# Fitting an antibody Fv to CyaY

The Fv covers an acidic helix end, the loop and strand that follow it, and neighbouring loops on CyaY, the iron-sulfur cluster assembly protein of Albidiferax ferrireducens.

Target sequence: MNDLEFMDRAENLLKAVETSCDRINDQTLADIDSQRVGSMVTLVFSNKSQIVINLQKPLHEIWLAAKSGGYHYKFDNKQWLDTKGQGEFFANLSRCASEQAGCPLVLNS

Starting Fv: VH: QVQLVQSGAEVKKPGASVKVSCKAFGYIPKSAKFHWVRQAPGQGLEWVGWIRLGNGKTKYAQKFQGRVTMTRDTSISTAYMELSRLRSDDTAVYYCARLFVSDGNKPKDVWGQGTMVTVSS VL: DIQMTQSPSSVSASVGDRVTIACRASQDIEGLVNWYQQRPGKAPQLLIYATSRLASGVPSRFSGSGSGTDFTLTINSLQPEDFATYYCQQHYSFPLTFGGGTKLEIK

Here is the predicted structure of the unmutated complex.
Amino acid sequence: MNDLEFMDRAENLLKAVETSCDRINDQTLADIDSQRVGSMVTLVFSNKSQIVINLQKPLHEIWLAAKSGGYHYKFDNKQWLDTKGQGEFFANLSRCASEQAGCPLVLNS
Amino acid sequence: QVQLVQSGAEVKKPGASVKVSCKAFGYIPKSAKFHWVRQAPGQGLEWVGWIRLGNGKTKYAQKFQGRVTMTRDTSISTAYMELSRLRSDDTAVYYCARLFVSDGNKPKDVWGQGTMVTVSS
Amino acid sequence: DIQMTQSPSSVSASVGDRVTIACRASQDIEGLVNWYQQRPGKAPQLLIYATSRLASGVPSRFSGSGSGTDFTLTINSLQPEDFATYYCQQHYSFPLTFGGGTKLEIK
């Protein structure tokens, strides 16, 4: 995967995160602020805790920083998988967001 | 610490309109939904709808569609609910609320003090 | 709309008693049930969310359980300050709907 392909796929991931937050805010009791600065998305929960999602272009990785820890993902021709084998990006993001929001949430592509 | 303060009690005749305000104090995120819930005297709770402070988006219970209008003024952190063509069965306490605010790993709610609206002929 | 049917409508109990309140949804709501306490003359206040989880600041004598369509709120060792009306509420979908309420009186 070259840099242009990485940036395109990563941008699609970030847009899907933002779209998922809009849907959650419209359809559930949760209120999640999503803030975009360039290639970084920050989710801010009502308790002021955060999830930060950014790109590591030299590594072709997506980095997820949540209250539970930091996670790194690579694209495997199909989906973004944890570099330590701990699952798919949106599944892990959903778990982290649910913990920080205090209710079950689903974020997806 | 978030606090919601509502406008005072109102007495109206059938066919009139009422506009209730809800001013928020403290930190309010852009995504915040302000819910409106009413309670007729001696009765249970009834959800009217919500408005998102940041963008003014609304959702109303079907029962109130066409009679309720929710607006906001972000410069003073205030949400409004207007109910038109009032009937005697609209007599209730009207609450504004933030229904799911996380506090650490546990949610809490924040309610205004309520606004009594009395509709009598 | 999802109907929430709550029972009993009232109950009298003594300090120290165990009280159980039931709530039935008209469809499976995936455990998205809240319980609220409303003291006389006051706004409601969240007690239980996601069927069984305590809201912030709620004493451990409150508990919730249930699945599918059937849910319960239990108060262990009733205290004088627990004199109030209790509502279940689903948030599976809008419109949000509440049970009819259970008034708890201390005899």

All structures and binding changes here come from computation, not experiment. Antibody residues are marked HC (heavy chain) or LC (light chain) and numbered sequentially along each chain; unmarked residues are the target's. Each design modifies the working design, the best so far.

Initially, HC R52 and HC K57 pair with D26, while HC K33 and HC R98 pair with D31. Side chains from both chains surround target L29.

## CDR-H1 and CDR-H3 around D33 and S46

HC Y27H/L99W/N105A is predicted to be neutral, so the starting Fv stays. Histidine still rests against K48 and tryptophan against target L29, suggesting room for different shapes. Alanine gives up the hydrogen bond to K67, and HC F100 moves from target L29 to S46. New backbone bonds from HC V101 may compensate.

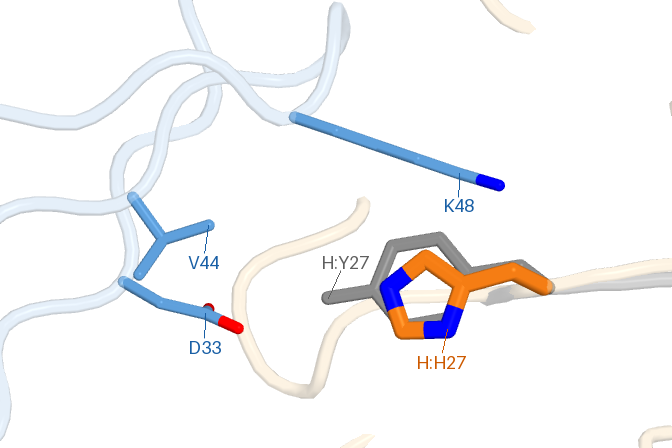
HC Y27H beside D33, V44 and K48, with the old side chain gray, the new one orange and target residues blue. Throughout, dashed lines are the polar contacts of just the one model drawn; the discussion ignores those that don't recur across predictions.

HC K30R/F100I/S102K is predicted to be deleterious and is dropped. Arginine adds a bond to the S34 backbone, but isoleucine loses the ring's contact with G102, and lysine bonds to the backbone of E99 instead of A101. HC R52 also releases N25, so the losses may extend beyond the replaced sites.

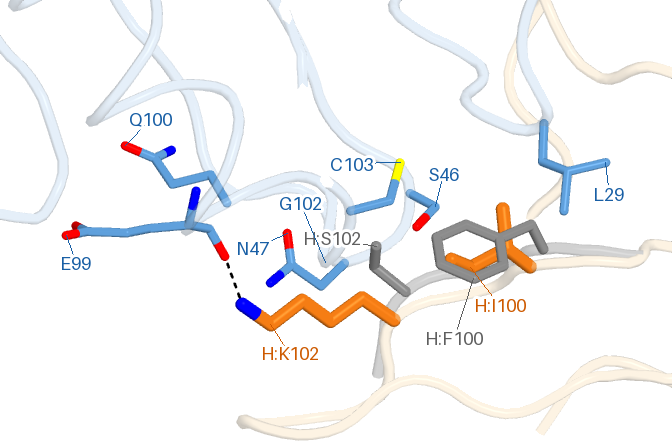
HC S102K and HC F100I with target L29, S46, N47 and E99.

For HC P29H/A32K, the prediction is deleterious, and neither replacement is kept. Histidine hydrogen-bonds to D33, and lysine to S46 and the D31 backbone, where the original residues make little contact. However, HC Y27 leaves K48 and HC K30 loses its backbone bond to D33. New polar contacts may not repay disturbing the loop.

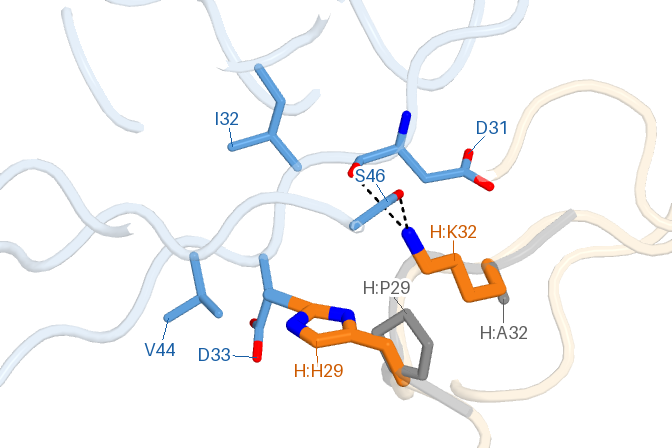
HC A32K and HC P29H near D31, D33 and S46.

HC P29L/L99V/S102I is predicted to be beneficial and becomes the working design. Where proline only grazes D33, leucine lies across D31, D33, V44, F45 and S46. Valine keeps contact with target L29. Isoleucine retains the backbone bond to S46 and trades serine's hydrogen bond to A101 for packing. Burying more nonpolar surface is a plausible explanation, though no replacement is tested alone.

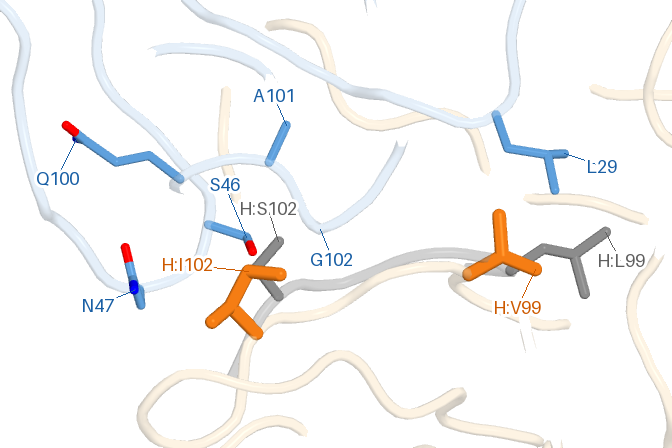
HC S102I and HC L99V with target L29, S46, N47 and A101.

## The acidic stretch from D22 to D33

HC L29A/S31R with LC Q89Y is predicted to be deleterious and is discarded. Arginine gains salt bridges to D22 and D33, but alanine is too short to maintain the leucine's packing. LC position 89 hardly reaches target L29 either way. Added charge pairing apparently cannot offset the lost packing and CDR-H1 backbone bonds.

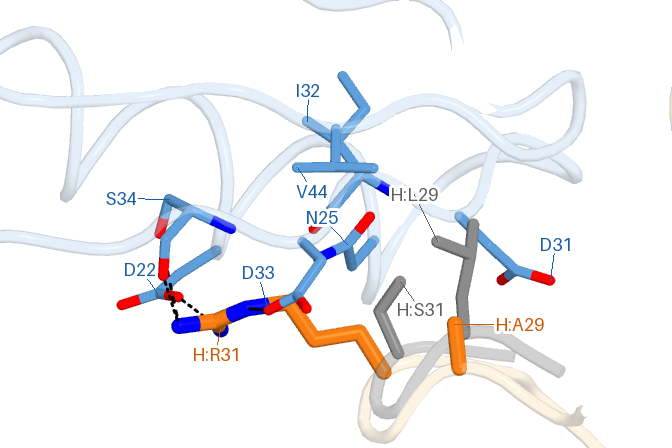
HC S31R and HC L29A near D22, D33, S34 and V44.

HC S31H/R52W/K57R comes out as strongly deleterious in the prediction, leaving the working design unchanged. Histidine loses serine's hydrogen bonds to I32 and D33. Tryptophan still touches N25, but loses the bond to its backbone and the salt bridge to D26. Although HC R57 preserves its own bridge, bulky rings seem poorly suited to this polar network.

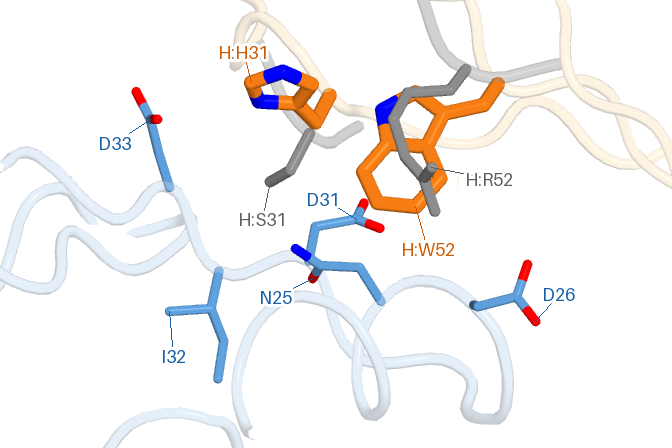
HC S31H and HC R52W with N25, D26, I32 and D33.

HC K30R/D109S is predicted to be slightly beneficial and is carried forward. Arginine keeps the same backbone bond to D33, and HC position 109 has no stable target contact before or after. Nearby, HC S31 engages D33 more fully. Removing a negative charge may suit this acidic surface, but the direct contacts explain little.

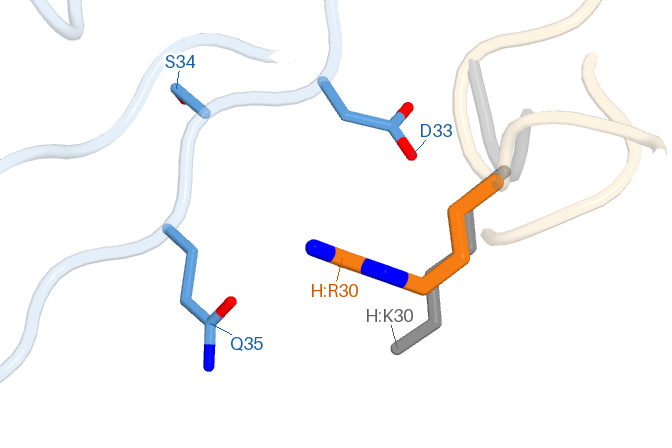
HC K30R beside D33, S34 and Q35.

## Between target L29 and the G102 loop

HC L53F/F100I with LC R53S is predicted to be beneficial, giving a new working design. HC F100 at this stage touches S46, whereas isoleucine settles against target L29 and G102. The LC serine surrenders arginine's contacts with G102, HC P107 packs there, and CDR-H3 regains bonds to N47 and K67. HC position 53 stays off the target. The combination probably seats CDR-H3 better; HC F100I also appears in an earlier losing design, so context matters.

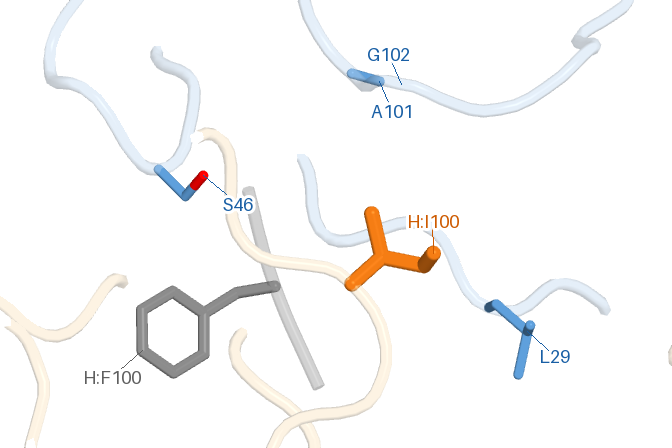
HC F100I among target L29, S46, A101 and G102.

The prediction for HC G54S/V99Y with LC L32K is neutral, and it is not adopted. Tyrosine takes over valine's contact with target L29, again suggesting tolerance for size, and HC position 54 makes no lasting contact. Lysine loosens the P104 contact and HC R98 loses D31, perhaps balanced by new CDR-H3 contacts with S46.

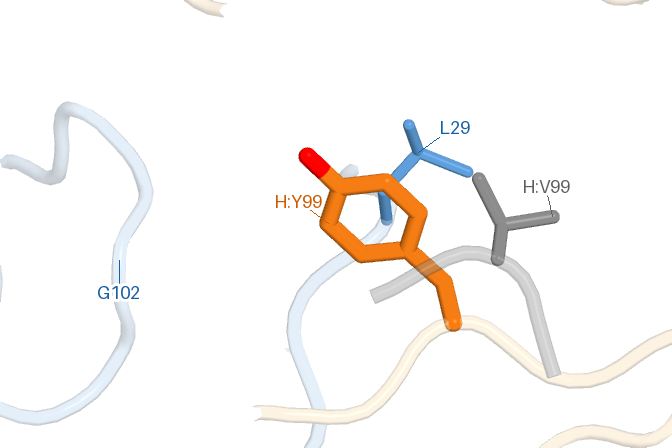
HC V99Y next to target L29 and G102.

HC R30K/I102S with LC Y92N is also predicted to be neutral, so the working design stands. Lysine lacks the D33 salt bridge that HC R30 has by now formed, but keeps the backbone bond. Serine gives up isoleucine's packing and shifts its backbone bond from S46 to N47, while LC position 92 remains uninvolved. Neither HC R30 nor HC I102 therefore looks essential.

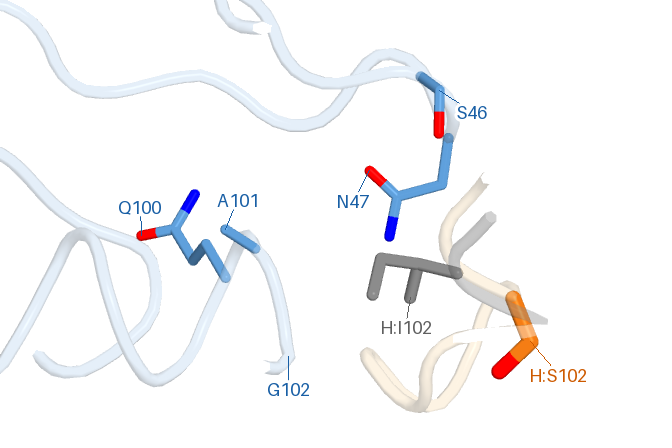
HC I102S with S46, N47, Q100 and A101.

## The helix end and the light-chain contacts

HC R52K with LC F94Y is predicted to be strongly deleterious and is rejected. Beforehand, arginine holds both N25 and D26, and phenylalanine lies against Q27 and T28. The variant cannot be placed reliably on the target, so its contacts are unknown. Lysine may fail to reproduce arginine's branched bonding geometry, or the added hydroxyl may not fit.

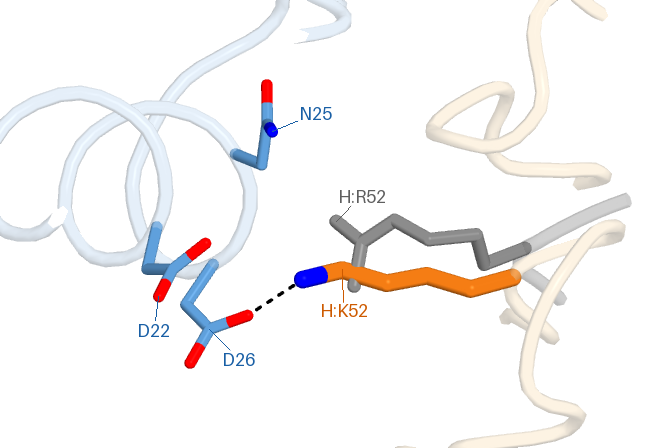
HC R52K with D22, N25 and D26.

Combining HC I102Y with LC A50Y/H91Y is predicted to be strongly deleterious, and nothing is retained. The LC tyrosines still meet P104 and target L29. The HC tyrosine bonds to the A101 and G102 backbones but loses the S46 bond, and HC L29 slips off V44 and F45. The extra bulk may shift the whole Fv.

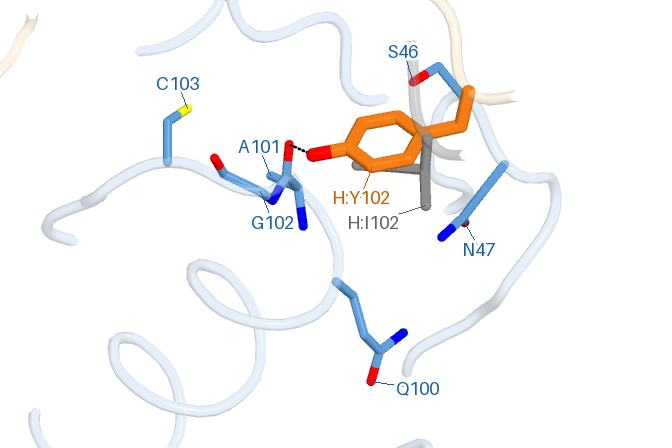
HC I102Y near S46, N47, A101 and G102.

## CDR-H3 from D31 to C103

HC F53P/I100R is predicted to be slightly deleterious and is set aside. Arginine keeps contact with target L29 and hydrogen-bonds to the G102 backbone, but HC P107 and LC Y49 lose their packing there. Its aliphatic stem may partly stand in for isoleucine. Proline makes no stable contact, though it could alter CDR-H2's shape.

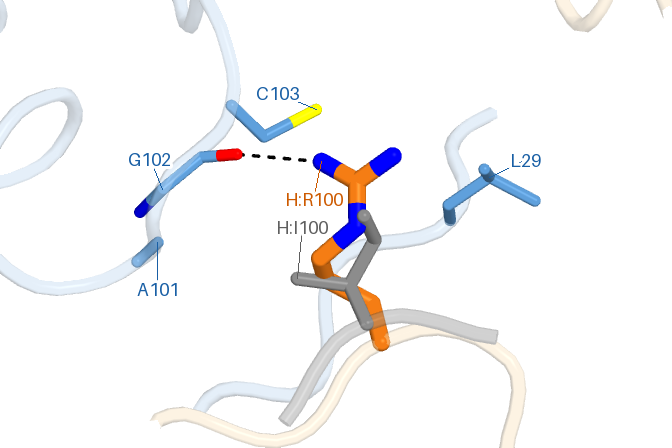
HC I100R beside target L29, A101, G102 and C103.

For HC R98Y with LC Y49L, the predicted effect is deleterious, so both are left out. Tyrosine cannot replace arginine's salt bridge to D31, and leucine contacts C103 instead of G102. An earlier neutral design also loses that bridge, so reduced packing around G102 may contribute.

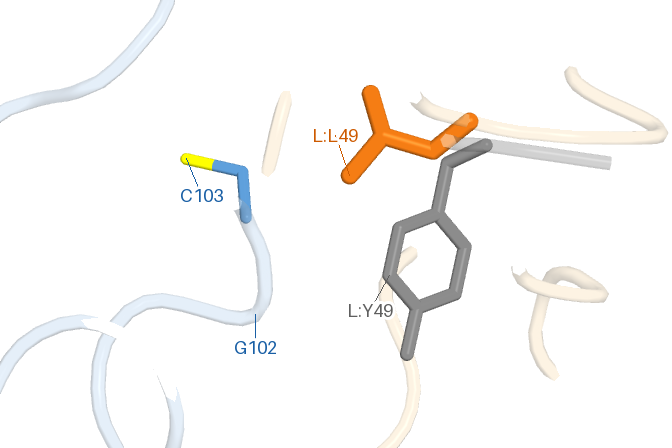
LC Y49L with G102 and C103.

HC R30K/I100G/I102K is predicted to be strongly deleterious and is not kept. No trustworthy bound arrangement emerges. Glycine removes the side chain that meets target L29 and G102 and may loosen the loop, while HC K102 puts charge where isoleucine packs. HC R30K, already seen in a neutral design, is the less likely cause.

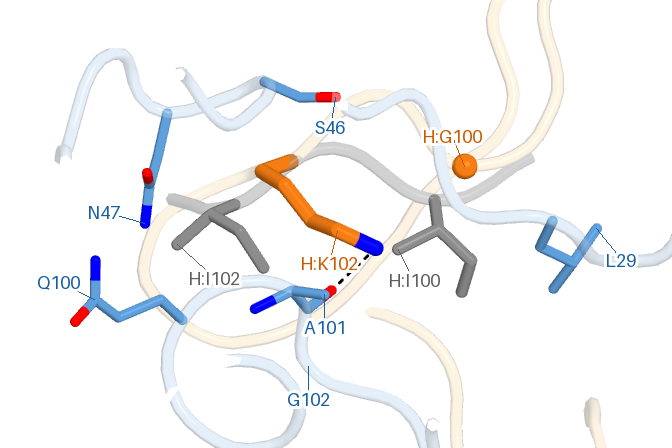
HC I102K and HC I100G with target L29, N47, A101 and G102.

## The whole interface

The best design carries HC P29L/K30R/L53F/L99V/F100I/S102I/D109S and LC R53S, and is predicted to bind far better than the starting Fv.

Final sequence: VH: QVQLVQSGAEVKKPGASVKVSCKAFGYILRSAKFHWVRQAPGQGLEWVGWIRFGNGKTKYAQKFQGRVTMTRDTSISTAYMELSRLRSDDTAVYYCARVIVIDGNKPKSVWGQGTMVTVSS VL: DIQMTQSPSSVSASVGDRVTIACRASQDIEGLVNWYQQRPGKAPQLLIYATSSLASGVPSRFSGSGSGTDFTLTINSLQPEDFATYYCQQHYSFPLTFGGGTKLEIK

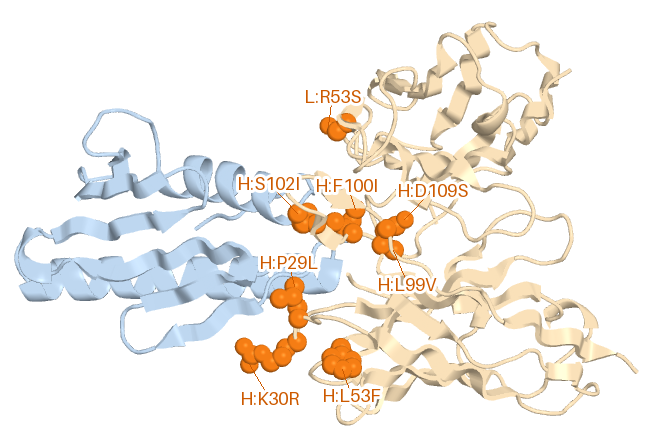
The final complex, with the target pale blue, the Fv pale orange and side chains that differ from the start as orange spheres.

The predictions favor positive side chains facing the acidic patch: HC R52 and HC K57 at D26, and HC K33 and HC R98 at D31. A small hydrogen-bonding residue, HC S31, suits I32 and D33.

Around these, they favor medium-sized aliphatic packing, with HC L29 across V44 to S46 and HC I100 between target L29 and G102. HC position 102 accepts isoleucine or serine, and HC position 99 tolerates varied hydrophobic residues. The light chain's contacts with Q27 to L29, G102 and P104 through LC F94, LC H91, LC Y49 and LC A50 look worth preserving.

They disfavor designs that strip side chains from HC positions 29 or 100, put lysine or tyrosine at HC position 102, enlarge HC S31, or replace HC R52, even conservatively. Because replacements always come in groups, each of these preferences remains an inference.